The target is the tRNA threonylcarbamoyladenosine biosynthesis protein TsaE from Bacteroidales.

Target sequence: MEIKIQSLDQIHEAARRFIEAMGDNTVFALYGKMGAGKTTFIKAVCEELGVSDVITSPTFAIVNEYRSDIAGELIYHFDFYRIKKLEEVYDMGYEDYLYSGALCFIEWPELIEELLPGNTVKVTIEEIENGERKVTLEQLD

Starting minibinder sequence: NNEEMRELYRNQRNFIKFMIRTRAEFEAEAEKLGAEGLMAKVDAILKAVQEVMLKKFKEREAEIKRKQQ

The predicted pose of the binder on its target:
């Protein structure tokens, strides 16, 4: 499945389409180059889900926890950019987040791919022509 | 145990999807009819429903967490 974002004005419409496409999946691994718009897209999705807190990448904290002010559900936002070893991920108790039933958005999942749950959704964000973005959803094995 | 919590979160996500769809449908009809003032009433009703759903969610979440202790 593909979602095109022609401009920043349409990012919330794209977020609503993403929410419709999530189905029953809760773990989303985001791939894309630095500057591709991963954090900006996660922010828009969380805002549409009712998060009113300031949403920033948790690069130093590894994970931020948010709640929807509309529905009350928990949302976890991960950034593994600075992780050097899998031991750090194990030590944080990653299973308690990924198997909680809460939504999990994971930036820079490359180091931890072997730890991802079996029905994790791979989300790829690419810049295409004229500054447009393409968001692609597919199951990871 | 996690299954009850997963089901509860799934229900809340379905409720958000319902609110998004419902508001979009009313907005399209209001525009078609030239009745933009209708959206203030639609938003008030959706807010009231959301407040009830959030309260029920909090009660249910607390109940599930107590069972896990």
């Amino acid at each position: 499945m593909e979602i095109k974002i022609q401009s920043l004005d349409q990012i919330h419409e794209a977020a609503r389409r993403f929410i419709e496409a999530m189905g029953d999946n809760t773990v989303f691994a985001l791939y894309g180059k630095m500057g591709a718009g991963k954090t900006t897209f996660i922010k828009a999705v969380c805002e549409e889900l009712g998060v009113s807190d300031v949403i920033t990448s948790p690069t130093f904290a590894i994970v931020n926890e948010y709640r929807s002010d509309i529905a009350g559900e928990l949302i976890y936002h991960f950034d593994f950019y600075r992780i050097k070893k899998l031991e750090e991920v194990y030590d944080m108790g990653y299973e308690d987040y990924l198997y909680s039933g809460a939504l999990c958005f994971i930036e820079w999942p490359e180091l931890i791919e072997e730890l991802l749950p079996g029905n994790t959704v791979k989300v790829t964000i690419e810049e295409i022509e004229n500054g447009e973005r393409k968001v692609t959803l597919e199951q990871l094995d | 145990n996690n299954e009850e919590m997963r089901e509860l979160y799934r229900n809340q996500r379905n409720f958000i999807k319902f609110m998004i769809r419902t508001r979009a449908e009313f907005e399209a009809e209001a525009e078609k009819l030239g009745a933009e003032g209708l959206m203030a009433k639609v938003d008030a009703i959706l807010k009231a429903v959301q407040e009830v759903m959030l309260k029920k969610f909090k009660e249910r979440e607390a109940e599930i967490k107590r069972k896990q202790q």

Every structure and every effect on binding described here is a computational prediction, not a measurement.

## Variant 1: R21M+L54F

The R21M+L54F variant was predicted to bind the target far worse than the starting design. Arg21, on the binder's first helix, had formed a salt bridge with target Glu20, while Leu54, on the second, had rested against target Ala71. Methionine cannot supply that charge, and phenylalanine may be too bulky to take leucine's place. The variant could not be placed reliably on the target, and either mutation could have been responsible.

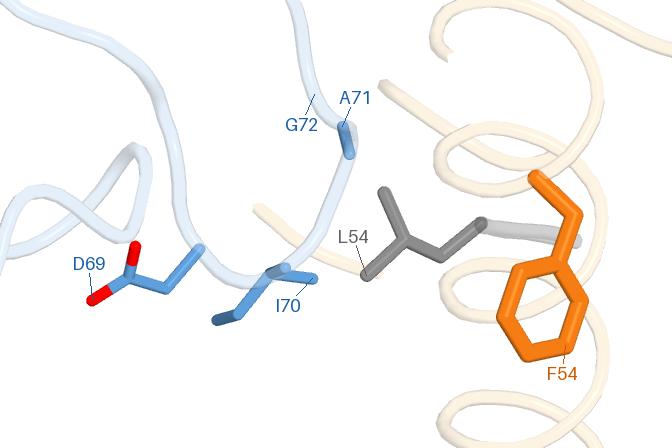
L54F near target Asp69 to Gly72, with the variant laid onto the earlier pose and the old side chain in gray, the new one in orange and target residues in blue. Only one of the repeated predictions is pictured each time, with dashes for its possible hydrogen bonds; a bond that most other predictions lack is treated as absent in the text.

## Variant 2: N2S+Y9P

The modelled complex with the N2S+Y9P variant was far weaker than the starting one. Binder Asn2 lay in a loop with no lasting target contact, but Tyr9, in the first helix, had packed against target Glu73, Gly101 and Ala102. No dependable pose emerged. Proline is the likelier culprit, since it removes the aromatic ring and also lacks the backbone NH that a helix uses for hydrogen bonding.

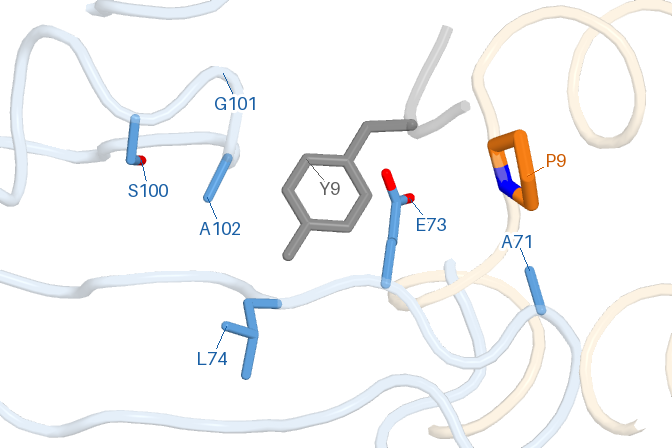
Y9P, superimposed on the earlier pose, near target Glu73, Leu74, Gly101 and Ala102.

## Variant 3: Y9H+Q12Y

In silico, Y9H+Q12Y lowered affinity relative to the starting design. Histidine offered a smaller, more polar ring where binder Tyr9 had covered target Gly101 and Ala102. One turn along, binder Gln12 had packed against target Ala71 and hydrogen-bonded to its backbone, a geometry that tyrosine would probably struggle to reproduce. The variant's placement was uncertain, and the two effects could not be separated.

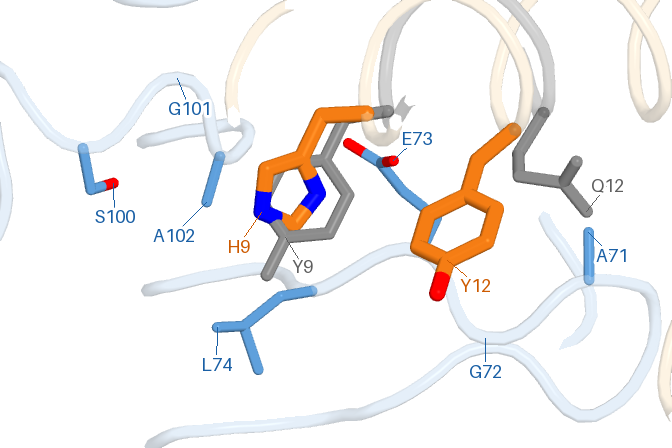
Y9H+Q12Y beside target Ala71 to Leu74 and Ser100 to Ala102.

## Variant 4: R13H

With R13H, predicted binding weakened sharply from the start. Arg13, in the binder's first helix, had made a salt bridge with target Glu73 and lain against both that residue and target Leu103. Histidine is shorter and mostly uncharged at neutral pH, so it probably could do neither job well. This one mutation was enough to leave the binder without a convincing position on the target.

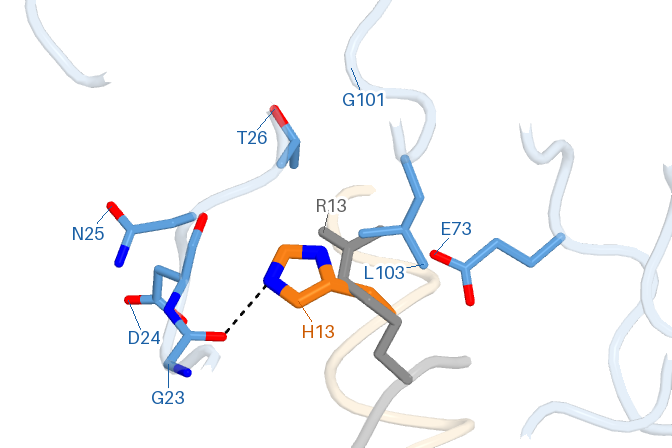
R13H with target Gly23 to Thr26, Glu73 and Leu103.

## Variant 5: R13H+I16L

R13H+I16L was flagged as probably far looser in binding than the starting design. Besides giving up binder Arg13, it altered Ile16, which had sat against target Leu49 and Ala71. Leucine is similarly hydrophobic but branches differently, and again no reliable pose was found. Because R13H was already so damaging alone, this showed only that I16L did not rescue it.

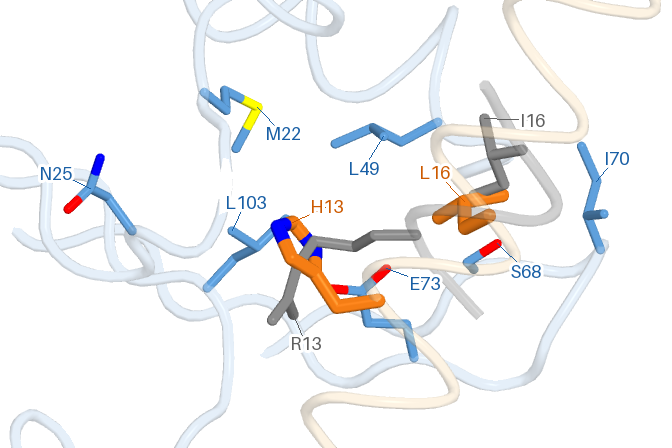
R13H+I16L among target Met22, Leu49, Ile70, Glu73 and Leu103.

## Variant 6: L38I+V49I

Under L38I+V49I, the interface was predicted to weaken, so the starting design remained the best design so far. Neither Leu38 nor Val49, both in the binder's second helix, had touched the target consistently, yet the variant's pose became uncertain. The contacts do not explain this, though the isoleucines may have disturbed how the binder's own helices fit together.

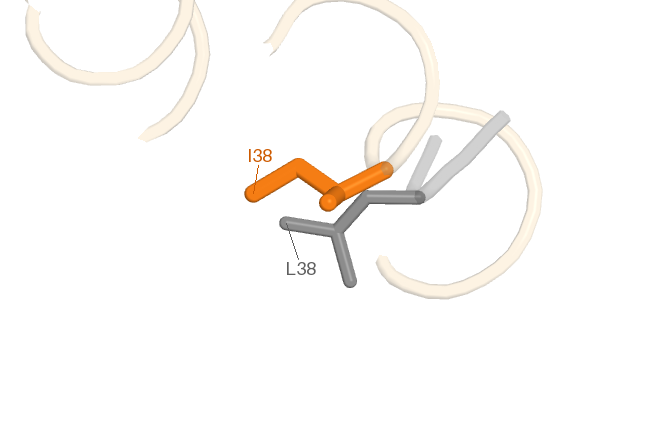
L38I, with no target residue near enough to be drawn.

## Variant 7: M19L+E31A

The prediction for M19L+E31A was better binding than the starting design, and both mutations were carried forward. In the binder's first helix, Met19 had made no persistent target contact, and its leucine replacement only grazed target Ile70. Binder position 31 had no regular partner before or after. A little extra hydrophobic contact or a steadier helix might have helped, as leucine and alanine both suit helices, but neither mutation was tested alone.

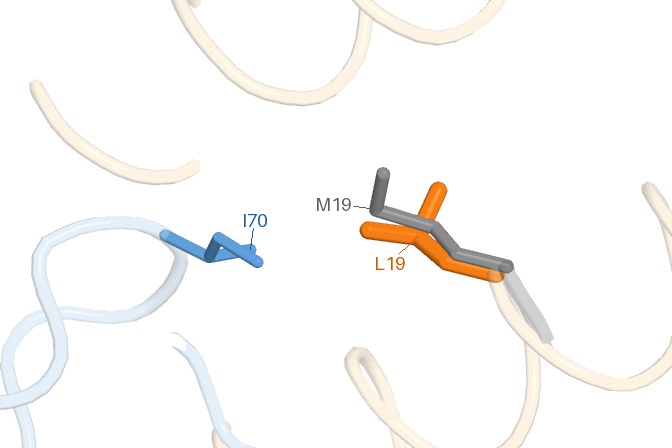
M19L next to target Ile70.

## Variant 8: Q12L+I20Y

The Q12L+I20Y variant was computed to hold the target far less tightly than the best design so far. Leucine at binder position 12 cannot make glutamine's side-chain hydrogen bond to the backbone of target Ala71. Binder Ile20 had nestled against Arg16 and Ile19 on a target helix, where a tyrosine ring may not fit. With no trustworthy pose to inspect, both explanations remained open.

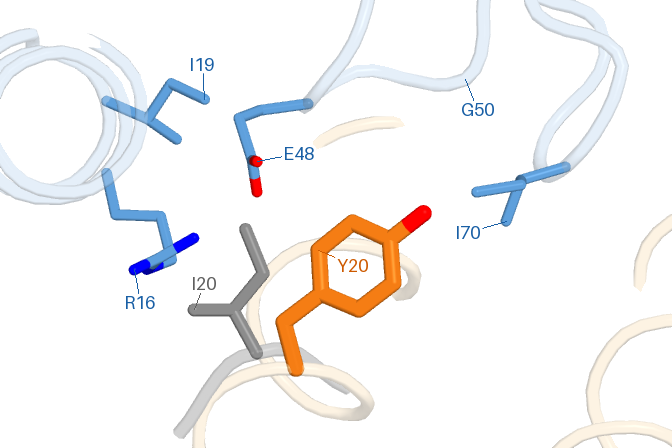
I20Y, laid onto the earlier pose, near target Arg16, Ile19, Glu48 and Ile70.

## Variant 9: N1P+Q50V

In silico, N1P+Q50V raised affinity, and this variant became the best design so far. The binder's first residue had no stable target contact as either asparagine or proline. In its second helix, Gln50 had originally hydrogen-bonded to the backbone of target Ile70, but by this stage it only packed against that residue. Valine preserved the packing with a nonpolar side chain suited to isoleucine.

Elsewhere, binder Gln12 picked up contact with target Glu73 as binder Tyr9 lost it, and binder Phe57 shifted from target Gly72 to Ala71. The gain could not be assigned to either mutation individually.

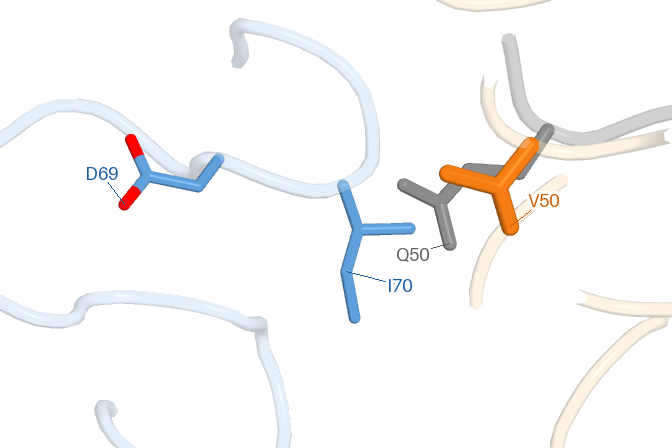
Q50V beside target Asp69 and Ile70.

## Variant 10: A24E

With A24E, predicted binding improved on the best design so far, and the mutation was kept. Ala24, in the binder's first helix, had not engaged the target, whereas the longer glutamate formed salt bridges with target Arg16 and Arg17. It also came near the like charges of target Glu13 and Glu20, but attraction to the arginines apparently outweighed that cost.

Farther along the interface, binder Gln12 added a hydrogen bond to the backbone of target Gly72. Binder Arg13 gained packing against target Met22 and exchanged a backbone hydrogen bond with target Gly101 for one with Gly23.

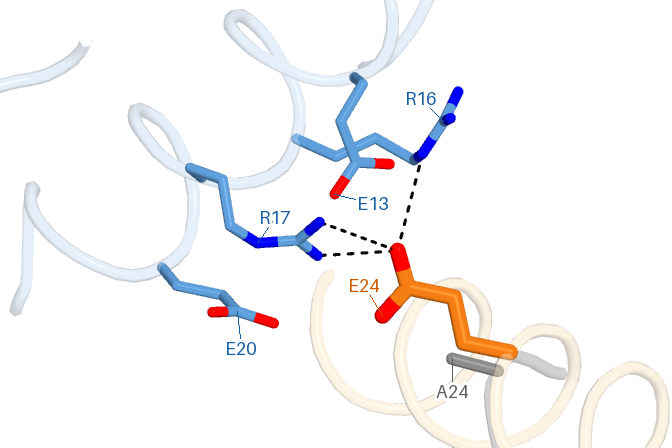
A24E with target Glu13, Arg16, Arg17 and Glu20.

## Variant 11: I20R

I20R came out as probably a far looser binder than the best design so far. Binder Ile20 had lain against target Arg16 and Ile19, so arginine would put a positive charge beside another and sacrifice a compact hydrophobic contact. That may be why the binder adopted a different pose. There its Arg20 formed salt bridges with target Asp53 and Glu65 and hydrogen-bonded to the backbone of target Ile55, while lying close to the like charge of target Arg67. These new contacts evidently did not make up for leaving the earlier arrangement.

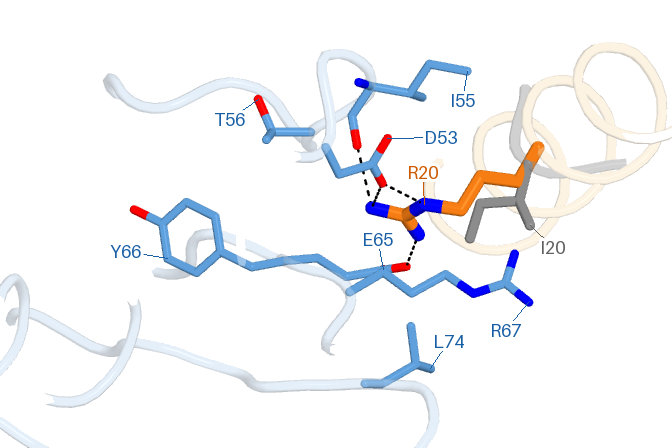
I20R, with the old binder laid onto the new pose, near target Asp53, Ile55, Glu65 and Arg67.

## Variant 12: E27A+A40P

Under E27A+A40P, the modelled interface was about as strong as in the best design so far, and the pair was not retained. Binder positions 27, in the first helix, and 40, in the second, had no sustained target contact in either design. The contacts that binder Gln12 and Arg13 had gained with A24E reverted, while binder Ile16 gained contact with target Ile70. Proline may have been tolerated because position 40 lies early in its helix and, unlike position 9, carried none of the interface.

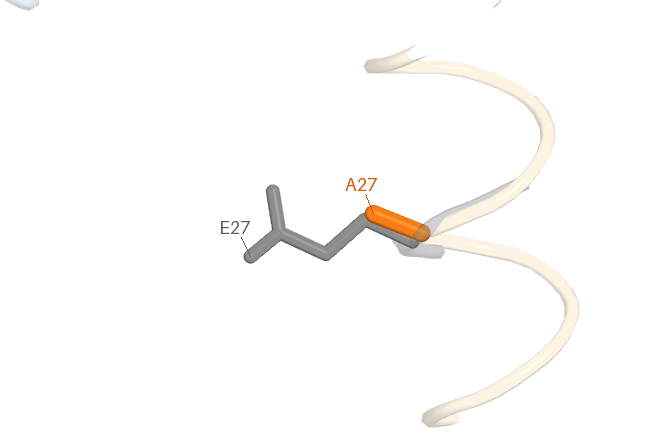
E27A, with no target residue close enough to appear.

## Variant 13: Y9Q+R10Y

The Y9Q+R10Y variant was expected to bind worse than the best design so far. Binder Tyr9 had been packing against target Leu74, Gly101 and Ala102. Glutamine kept the latter two and added a hydrogen bond to the Ala102 backbone, but lost Leu74. At binder position 10, arginine had only brushed target Asp24, and tyrosine settled against it. Losing the ring at position 9, or the positive charge near that aspartate, may have cost more than the new contacts returned.

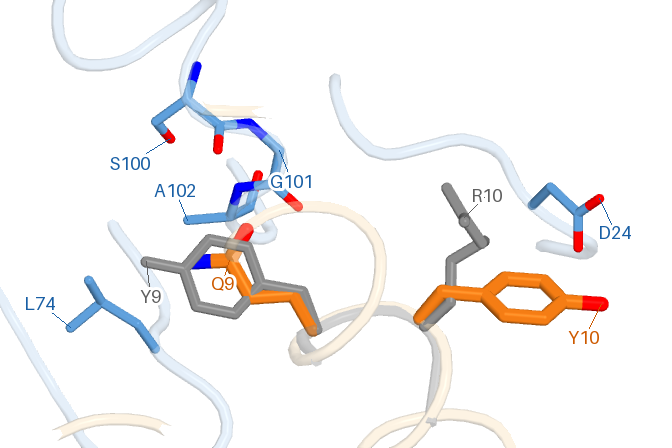
Y9Q+R10Y near target Asp24, Leu74, Gly101 and Ala102.

## Variant 14: R13K

The complex with the R13K variant was predicted to be far less tight than that of the best design so far. Binder Arg13 had been pairing with target Glu73, lying against target Met22 and hydrogen-bonding to the backbones of target Gly23 and Asn25. Lysine kept the charge, yet no credible pose remained. Together with R13H, this suggests that the site needs arginine's reach and its flat guanidinium group, which can donate hydrogen bonds in several directions at once.

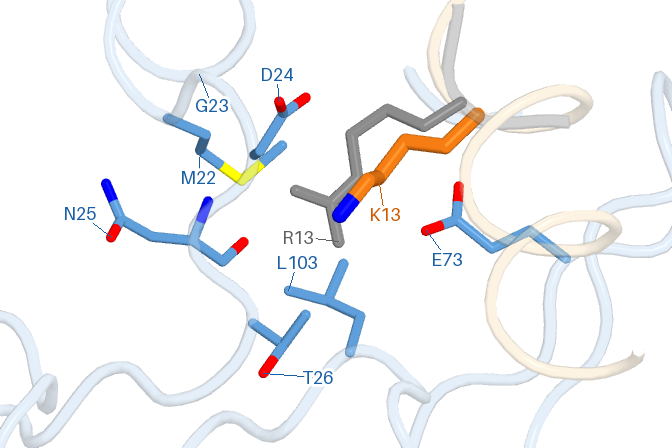
R13K, overlaid on the earlier pose, with target Met22, Gly23, Asn25 and Glu73.

## Variant 15: E61G

In silico, E61G cut affinity far below that of the best design so far. Glu61, in the binder's second helix, had formed a salt bridge with Arg67 on a target strand, and the glycine variant could not be positioned with any certainty. Glycine both removes the charge and tends to loosen a helix, so the salt bridge may account for only part of the loss.

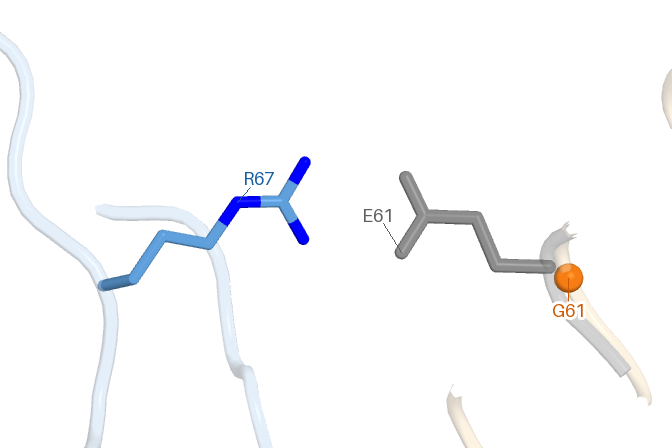
E61G, laid onto the earlier pose, beside target Arg67.

## Variant 16: V50Q+K55A

With V50Q+K55A, computed binding improved over the best design so far, and both mutations were adopted. The restored binder Gln50 packed against target Ile70 as valine had, and also hydrogen-bonded to the backbones of target Asp69 and Ile70. Binder Ile16 gained contact with that isoleucine too, while binder position 55 had no steady partner as lysine or alanine.

Both directions of the swap at position 50 had thus accompanied an improvement, each alongside another mutation. Glutamine may pay off only when its hydrogen bonds form, or the accompanying mutations may have supplied the gains.

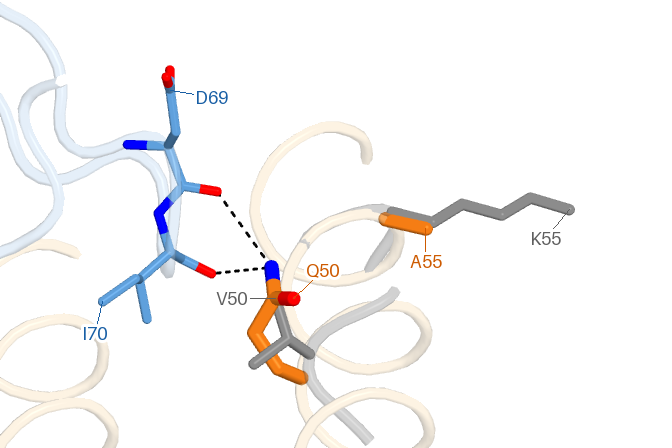
V50Q+K55A with target Asp69 and Ile70.

## Variant 17: Y9R+K32A

Y9R+K32A was flagged as probably looser in binding than the best design so far, and was set aside. Arginine at binder position 9 kept tyrosine's contact with target Gly101, but lost Leu74 and Ala102 and brought a positive charge near target Arg67. Binder position 32 had no consistent target contact either way. The lost packing and added repulsion make Y9R the likelier cause, although it was not isolated.

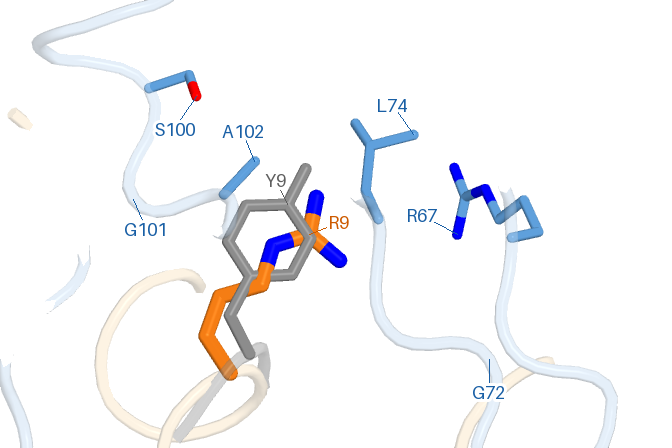
Y9R near target Arg67, Leu74, Gly101 and Ala102.

## The final design

The best design overall was variant 16, which differed from the start by N1P+M19L+A24E+E31A+K55A. It was predicted to bind far better than the starting design, with a confidently modelled interface.

Final sequence: PNEEMRELYRNQRNFIKFLIRTREEFEAEAAKLGAEGLMAKVDAILKAVQEVMLAKFKEREAEIKRKQQ

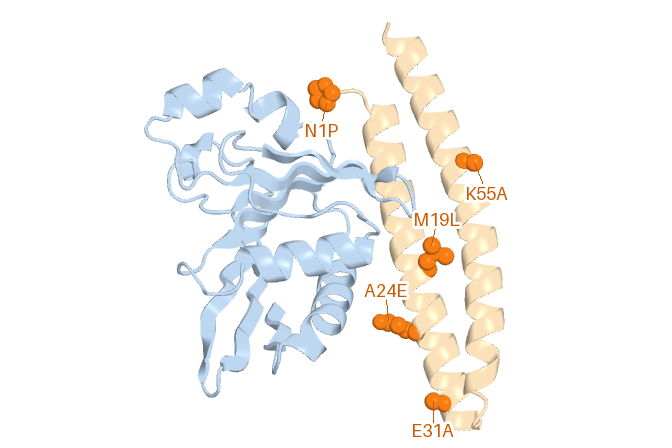
The whole final complex, with the target in pale blue, the binder in pale orange and the side chains that differ from the start as orange spheres.

## What this target wants from a binder

The predictions favor a first helix that carries most of the interface. Its clearest requirement is arginine at binder position 13, linking target Glu73 to the loop backbone at Gly23 and Asn25. Tyrosine is favored at binder position 9, against target Leu74, Gly101 and Ala102, as is glutamine at 12, bonding to the backbone of target Ala71 and Gly72, although these were changed only in paired mutations. Compact hydrophobic side chains suit binder positions 16, against target Leu49, Ile70 and Ala71, and 20, against target Arg16 and Ile19. Charges should be complementary: binder Arg21 meets target Glu20, and binder Glu24, the only gain traced to a single mutation, meets target Arg16 and Arg17.

On the second helix, the predictions favor binder Glu61 opposite target Arg67, and the best design retains binder Leu54 and Phe57 over target Ala71. Binder position 50 accepts valine or glutamine against target Ile70, with glutamine also able to bond to the backbone.

The predictions argue against histidine or lysine at binder position 13, arginine at 20 and glycine at 61. Less directly, they also discourage proline or polar replacements for binder Tyr9, and bulky rings at binder positions 12, 20 and 54.